# A nanobody against a Collimonas translational machinery protein

The starting design is a 112-residue nanobody with no settled place on its target, since the model cannot dock it with confidence. The target is a translational machinery protein from Collimonas, possibly just one domain of it. All structures and binding effects described here are computed, not measured.

Target: MSFNHIVVWLDHAEAHIIAFSPDAAAHETIKIHSRHVNPYASEMHSRIPDAVEQAPYFDAIANALPQTLQILIVGPGLEKMAFIKHLLRHKHQLAEKIVGVETVGHPGDPQLLAFARKYFLKADFLL

Starting nanobody: EVQLVESGGGLVQAGGSLRLSCVASGINIGNHMLAWYRQPPGNERDWVATILRGYTFYADSVKGRFTVSRDNAKNTLYLQMNSLEPEDTATYYCWDYNSKIWGQGTLVTVSS

Here is the predicted structure of the unmutated complex.
Amino acid sequence: MSFNHIVVWLDHAEAHIIAFSPDAAAHETIKIHSRHVNPYASEMHSRIPDAVEQAPYFDAIANALPQTLQILIVGPGLEKMAFIKHLLRHKHQLAEKIVGVETVGHPGDPQLLAFARKYFLKADFLL
Amino acid sequence: EVQLVESGGGLVQAGGSLRLSCVASGINIGNHMLAWYRQPPGNERDWVATILRGYTFYADSVKGRFTVSRDNAKNTLYLQMNSLEPEDTATYYCWDYNSKIWGQGTLVTVSS
């Protein structure tokens, strides 16, 4: 399945992926939980470097992305930048599709989709 | 018209330095995600460096030697290249992720 746009919201614990196209009401929502895919999630007392600890989580997010043209990455903390760095280093073809990053709180999925539709409306005009 | 124009390339000896510029016109790039790529002769285009807001990211092959920066007042992206090696020989392109526009490229040749 192919969509024109994706928004990825993430923090340290979970990611919400919404894929959509500007001219269609249909969209796809995928959730990734770090504790379900990250072998380091149960190591509460261990200080493993963040890049190594987060890699299985970031790989799970990247592998779940539907085919698309443009990706917006958002979130409240530092994980959005760590994820972008992961893509730049390891998932080059996905990284080429990133069009921006925004700091947002923790919206519900309908509010996240609405935010993304508004963002990409402006981005599409610039293109 | 929206354009990205690279400059600053040339011939330099190994160990030398160059500073590349990418001037944007027709758009304001101050909030854009921007990158440098390079295409060695006969090879595919490779990612070099990216700047996003105040964050910078580098390919392992250039980390510590190259610095990406931007001057919003001049609407210009820069790549400072130090300790150049013959393997850095390539045509260097700037890329704007937001507008999906490439520059035309500037050739860097590093002689041994």

Residues are numbered sequentially along each chain, not by an antibody scheme. Each round mutates the reference, the best nanobody so far, and is compared with it.

## The far end of CDR2

Round 1. What does F to R at position 57 do?

Result: Predicted affinity decreases. This CDR2 mutation trades an aromatic ring for a flexible, positive side chain. Neither version docks reliably, so contacts cannot explain the difference.

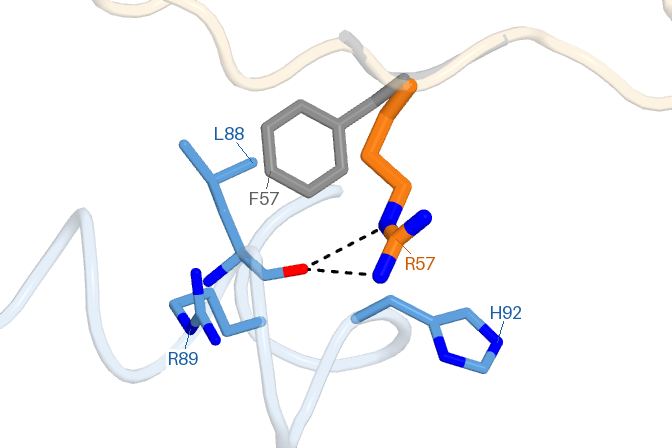
F to R at position 57 near target L88, R89 and H92, with the old binder laid onto the new pose, the old side chain gray, the new one orange and target residues blue. The close-ups each come from a single predicted structure, whose polar contacts are dashed; some don't hold up in repeat predictions, and the text doesn't count them.

Round 2. What about L to A at position 52, F to D at position 57 and Y to Q at position 58?

Result: The variant ranks lower. CDR2 gives up considerable hydrophobic surface and gains a negative charge, but the pose remains uncertain and no single mutation can be blamed.

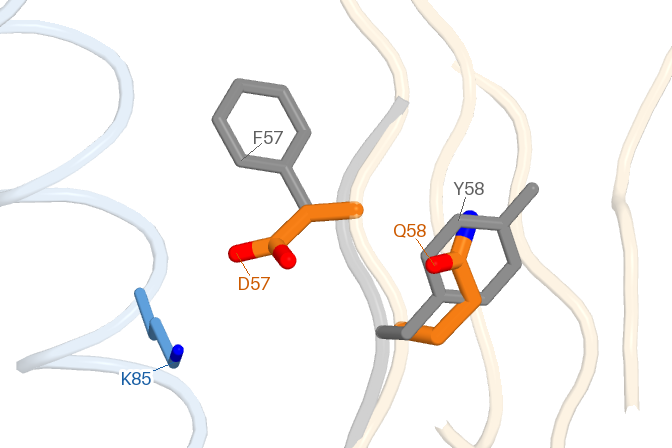
F to D at position 57 and Y to Q at position 58 near target K85, with the old binder laid onto the new pose.

## CDR3, alone and with CDR2

Round 3. How does Y to N at position 97 fare?

Result: Predicted affinity increases sharply, and this becomes the reference. A defined pose appears, with the binder's N97 hydrogen-bonding to the backbone of target A95 and I98 and resting against E96. A small amide suits exposed backbone, which may help anchor CDR3.

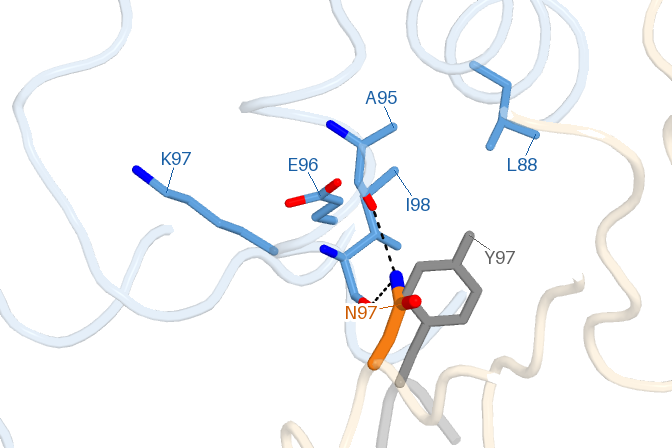
Y to N at position 97, with target A95, E96 and I98.

Round 4. What follows from Y to Q at position 58, N to Y at position 97 and N to R at position 98?

Result: The combination underperforms in silico. The binder's Q58 makes a backbone hydrogen bond with target R89, and its K100 bonds to the backbone of target E96. However, Y97 only packs where N97 formed hydrogen bonds, and R98 loses the bond N98 made to target V99. The binder's M33 also leaves target L88. These losses may outweigh the gains.

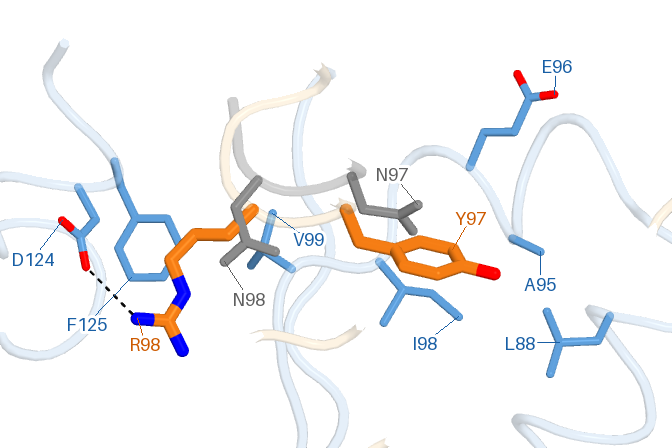
N to Y at position 97 and N to R at position 98, with target A95, I98 and V99.

Round 5. What does N to R at position 98 do by itself?

Result: It is expected to reduce affinity. The binder's N98 packs against target V99 and bonds to its backbone, whereas arginine only grazes V99, D124 and F125. In this setting, its extra reach apparently does not repay the lost bond.

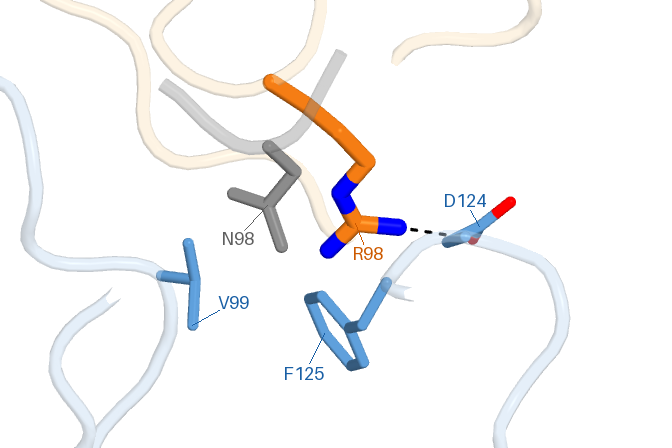
N to R at position 98, with target V99, D124 and F125.

Round 6. What about L to V at position 52, Y to Q at position 58 and N to Y at position 97?

Result: This design outperforms the reference in silico and replaces it. The smaller V52 touches target M81 and V101, where leucine touched G100 and V101. Q58 makes its backbone bond with target R89, and the restored Y97 lies against target I98.

Elsewhere, the binder's R53 meets target M81, and its K100 bonds to the backbone of target E96 and I98. Its K63 moves away from the like-charged target K85, while M33 and F57 lose contact with target L88 and I84, respectively. The interface seems to resettle, and the credit belongs to the mutations together.

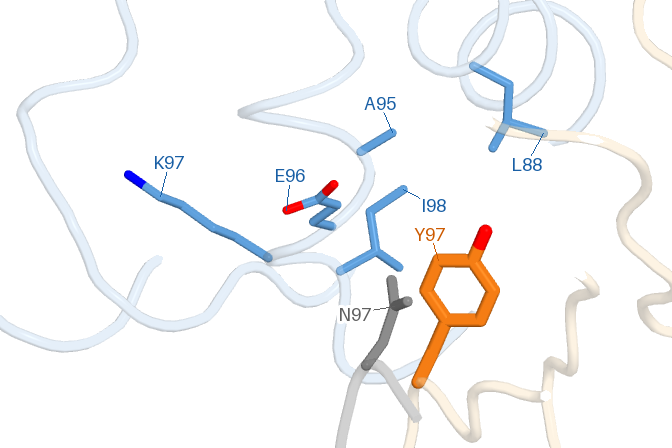
N to Y at position 97, with target A95, E96 and I98.

## The loops along the target's helices

Round 7. What happens with I to S at position 27, T to G at position 50 and R to Y at position 53?

Result: The nanobody is far less likely to bind, by the model, and has no dependable pose. In the reference, I27 in CDR1 touches target L126, and T50 in CDR2 touches L88. The binder's R53 packs against target M81, bonds to the V101 backbone and forms a salt bridge with E102. Tyrosine cannot supply that charge, though any of these mutations could contribute.

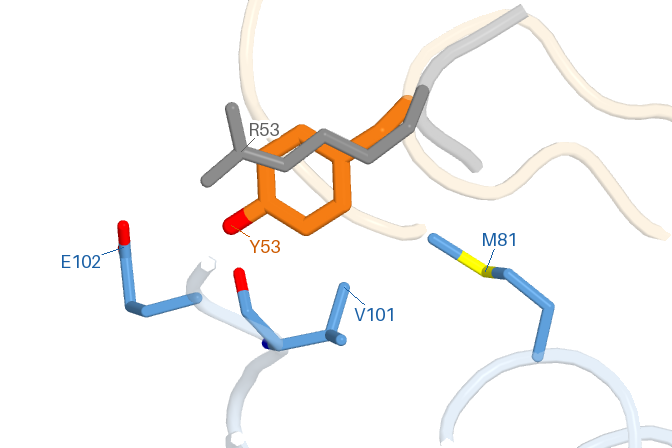
R to Y at position 53, laid onto the earlier design's pose, with target M81, V101 and E102.

Round 8. What is the effect of F to G at position 57?

Result: Predicted affinity decreases steeply. The binder's F57 lies across target M81, K85 and L88, along one face of a helix. Glycine leaves nothing to cover that surface, which probably explains why the pose becomes uncertain.

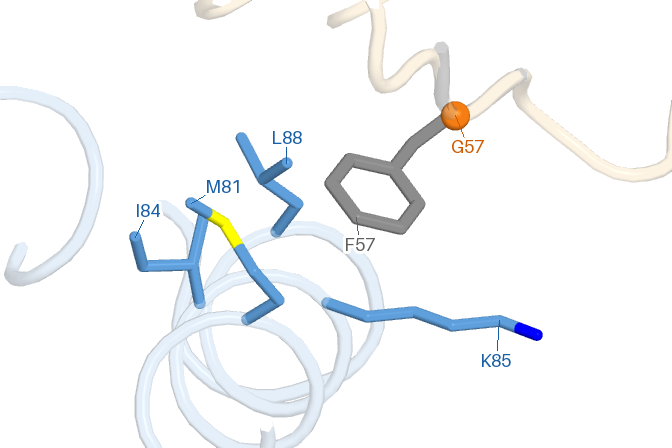
F to G at position 57, laid onto the earlier design's pose, with target M81, K85 and L88.

Round 9. How does N to R at position 98 fare in the present reference?

Result: It is expected to enhance affinity and is carried forward. Asparagine's bond to the target V99 backbone gives way to light contacts with V99, Y119, K122, A123, L126 and L127. The binder's K63 is no longer close to the like-charged target R89, and its K100 leaves target L127.

These contacts do not clearly explain the gain, but round 5 shows that the effect depends on the surrounding sequence. This design also differs from the lower-ranked round 4 variant only at position 52, which favors valine over leucine here.

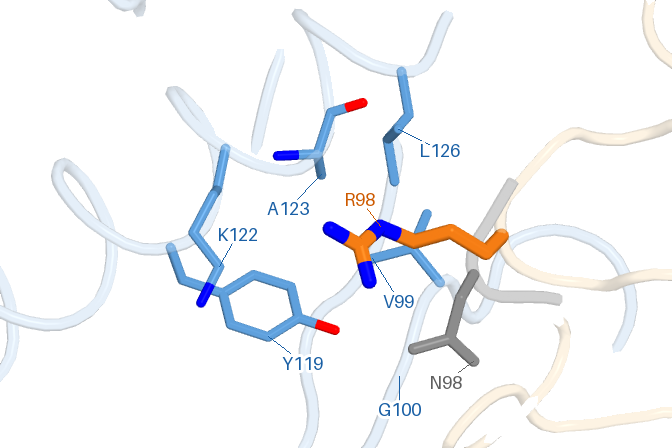
N to R at position 98, with target V99, Y119, A123 and L126.

Round 10. What does T to P at position 50 do?

Result: The variant ranks much lower. Proline touches target L88 just as threonine does, and the binder's W47 and Y97 even gain contacts, so the contacts do not account for the drop. Proline lacks a backbone NH and may distort the strand leading into CDR2.

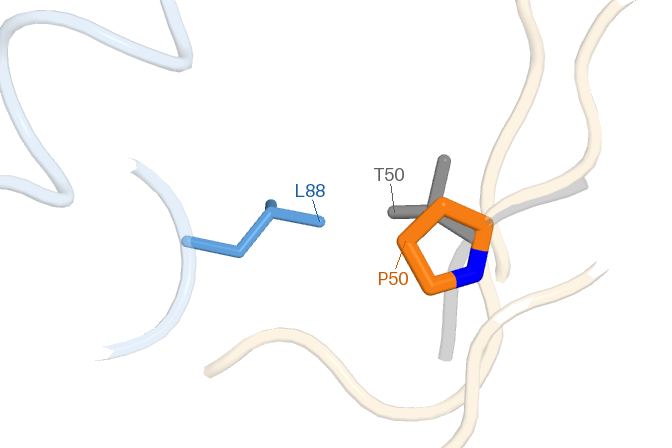
T to P at position 50, with target L88.

## CDR1 and the CDR2 aromatics

Round 11. What comes of M to K at position 33?

Result: Predicted affinity decreases greatly, and docking becomes unreliable. The binder's M33, in CDR1, rests against target I98. Lysine is similarly long, but its charge is probably costly to bury at this nonpolar contact.

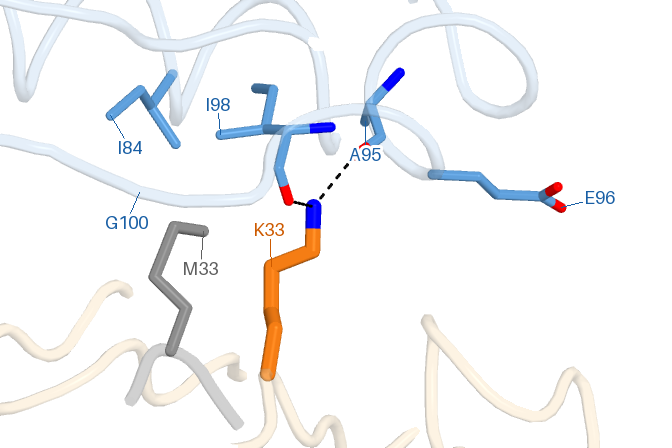
M to K at position 33, with target I84, I98 and G100.

Round 12. And M to G at position 33?

Result: This variant underperforms badly in silico, also without a clear pose. Glycine adds no charge but removes the side chain that meets target I98, suggesting that the position needs nonpolar bulk.

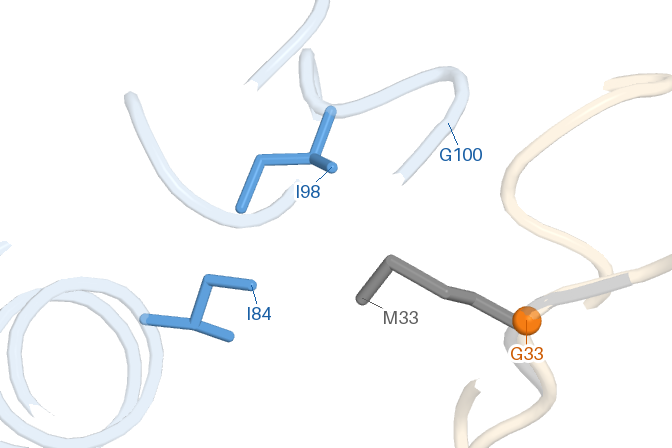
M to G at position 33, with target I84, I98 and G100.

Round 13. How does F to A at position 57 compare?

Result: It is expected to reduce affinity substantially. Alanine still touches target K85 but no longer reaches M81 or L88. The binder's R53 also loses target M81, and its Y97 shifts from target I98 to E96. A methyl group appears too small to replace the ring.

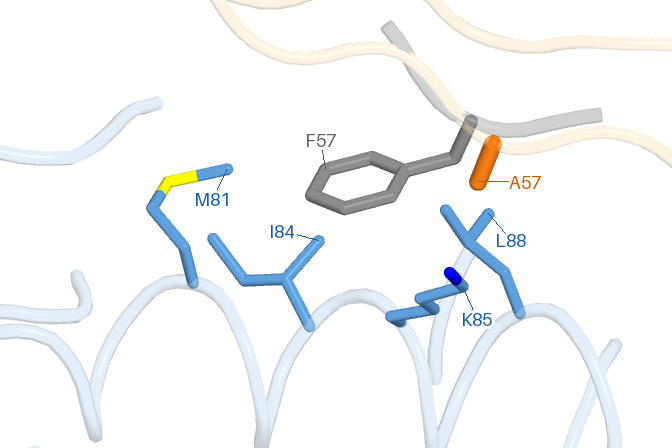
F to A at position 57, with target M81, K85 and L88.

Round 14. What about Y to F at position 55, F to Y at position 57 and R to N at position 98?

Result: Together they rank far lower. Both rings keep their target partners, M81 for position 55 and M81, K85 and L88 for position 57, while N98 only brushes the target. The binder's V52 loses target V101, its R53 moves from target M81 to V101, and its K100 loses the bond to target I98. Undoing round 9 probably contributes, but the effects of the ring hydroxyls cannot be separated out.

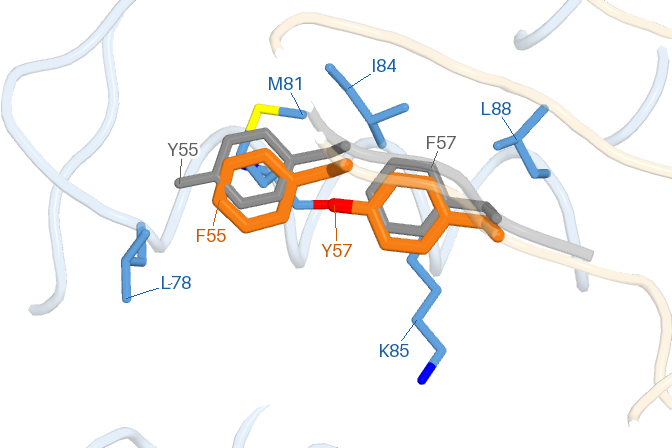
Y to F at position 55 and F to Y at position 57, with target M81, K85 and L88.

## CDR3 and its neighboring loops

Round 15. What does S to Y at position 99 do?

Result: Predicted affinity is essentially unchanged, so the reference stays. Serine skims target L127, while tyrosine packs against L126. The binder's K63 also comes near target R89 again, and that repulsion may offset the added packing.

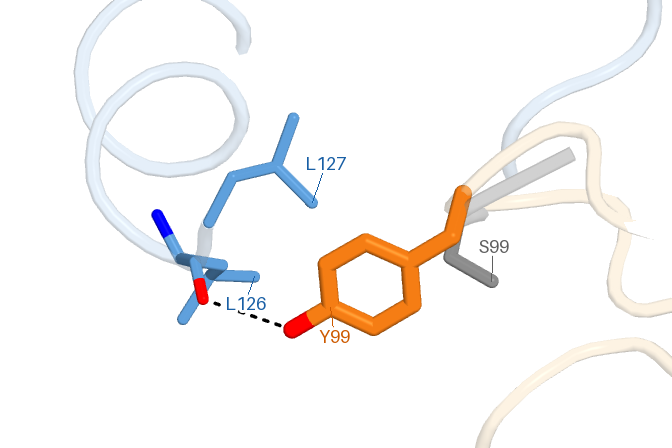
S to Y at position 99, with target L126 and L127.

Round 16. What follows from M to L at position 33, R to V at position 53 and R to L at position 98?

Result: The design is less likely to bind, by the model. L33 meets target G100 and V101 instead of I98, and L98 packs against target V99, A123 and L126. V53 makes no lasting contact, giving up arginine's packing, backbone bond and salt bridge with target E102. That loss is a plausible cause, though it is not tested alone.

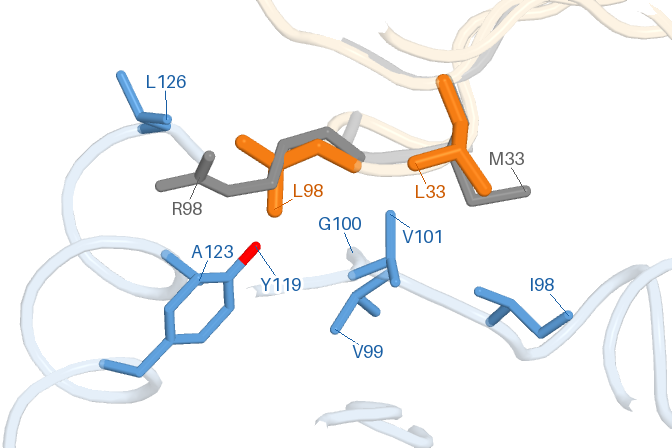
M to L at position 33 and R to L at position 98, with target V99, V101, A123 and L126.

Round 17. What happens with T to L at position 50, Y to G at position 97 and S to G at position 99?

Result: Predicted affinity decreases markedly, and no reliable pose remains. Leucine may crowd the spot where T50 meets target L88. The glycines remove side chains that touch target I98 and L127 and may loosen CDR3, but the individual effects are unknown.

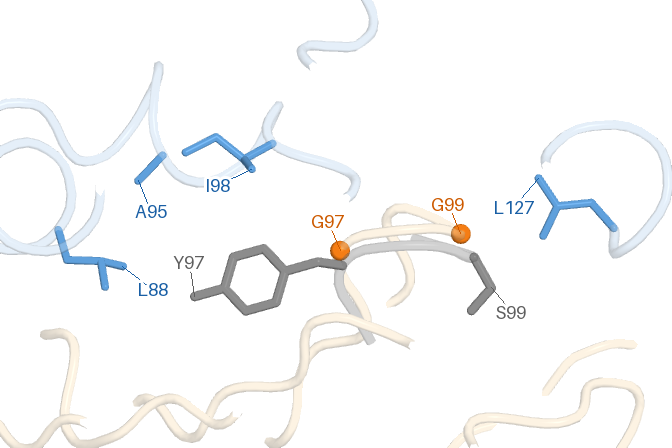
Y to G at position 97 and S to G at position 99, with target A95, I98 and L127.

Round 18. How does Y to M at position 97 fare?

Result: It ranks well below the reference. Tyrosine packs against target I98, whereas methionine only grazes A95, I98 and V99. The binder's K100 loses its bond to target I98, although its Y37 gains contact with target H92. Methionine seems to offer neither tyrosine's flat packing surface nor asparagine's hydrogen bonds.

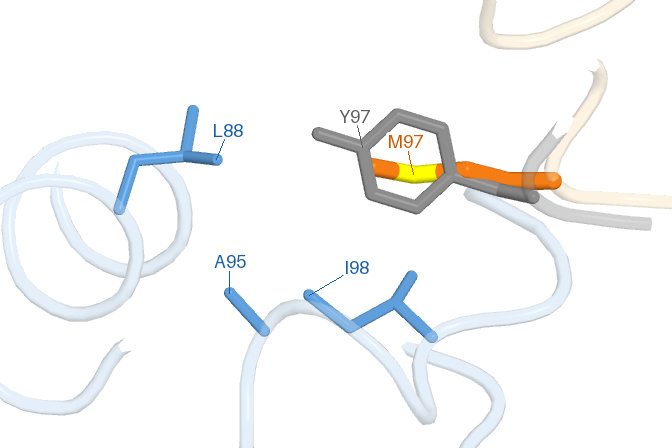
Y to M at position 97, with target L88, A95 and I98.

Round 19. What about N to T at position 28, M to K at position 33 and Q to Y at position 58?

Result: The variant is much less likely to bind, by the model, and its placement is uncertain. In the reference, N28 has no steady contact, M33 touches target I98 and Q58 makes a backbone bond with target R89. Lysine at position 33 causes a large drop alone in round 11, so it may be sufficient here.

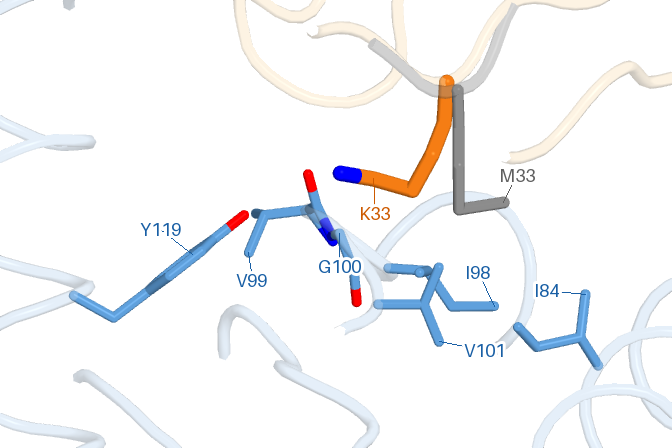
M to K at position 33, laid onto the earlier design's pose, with target I84, I98 and V101.

## The interface as a whole

The best design comes from round 9 and carries L to V at position 52, Y to Q at position 58 and N to R at position 98. It ranks far above the start, and its predicted interface is confident.

Final nanobody: EVQLVESGGGLVQAGGSLRLSCVASGINIGNHMLAWYRQPPGNERDWVATIVRGYTFQADSVKGRFTVSRDNAKNTLYLQMNSLEPEDTATYYCWDYRSKIWGQGTLVTVSS

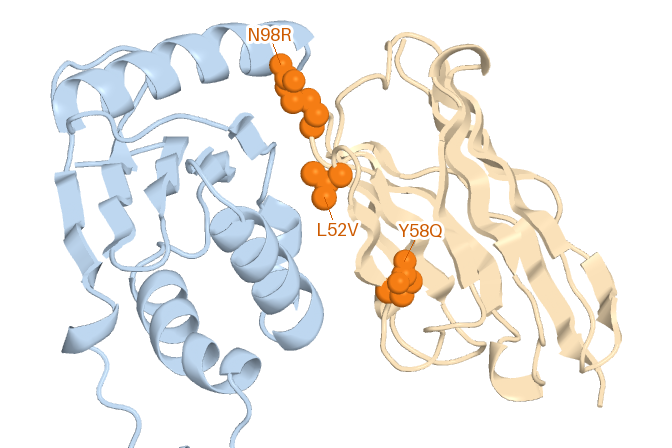
The whole final complex, with the target pale blue, the binder pale orange and side chains that differ from the start as orange spheres.

The predictions favor a binder that covers the target's hydrophobic M81 and L88. Phenylalanine at position 57 spans both, with a compact valine at 52 and Y55 on M81, and T50 and the framework's W47 on L88. Target I98 is best met by methionine at 33 and tyrosine at 97, although asparagine at 97 works in another setting.

Around this packing, the modelled interface uses complementary charges and backbone hydrogen bonds. The binder's R53 pairs with target E102 and its D60 with target R89, while its Q58 makes a backbone bond with R89 and its K100 bonds to the backbone of target E96 and I98. Arginine at 98 helps only in some sequences, and position 99 tolerates a ring.

The predictions argue against small or charged residues at 33 and 57, proline at 50 and methionine at 97. Less directly, they also argue against giving up the arginine at 53.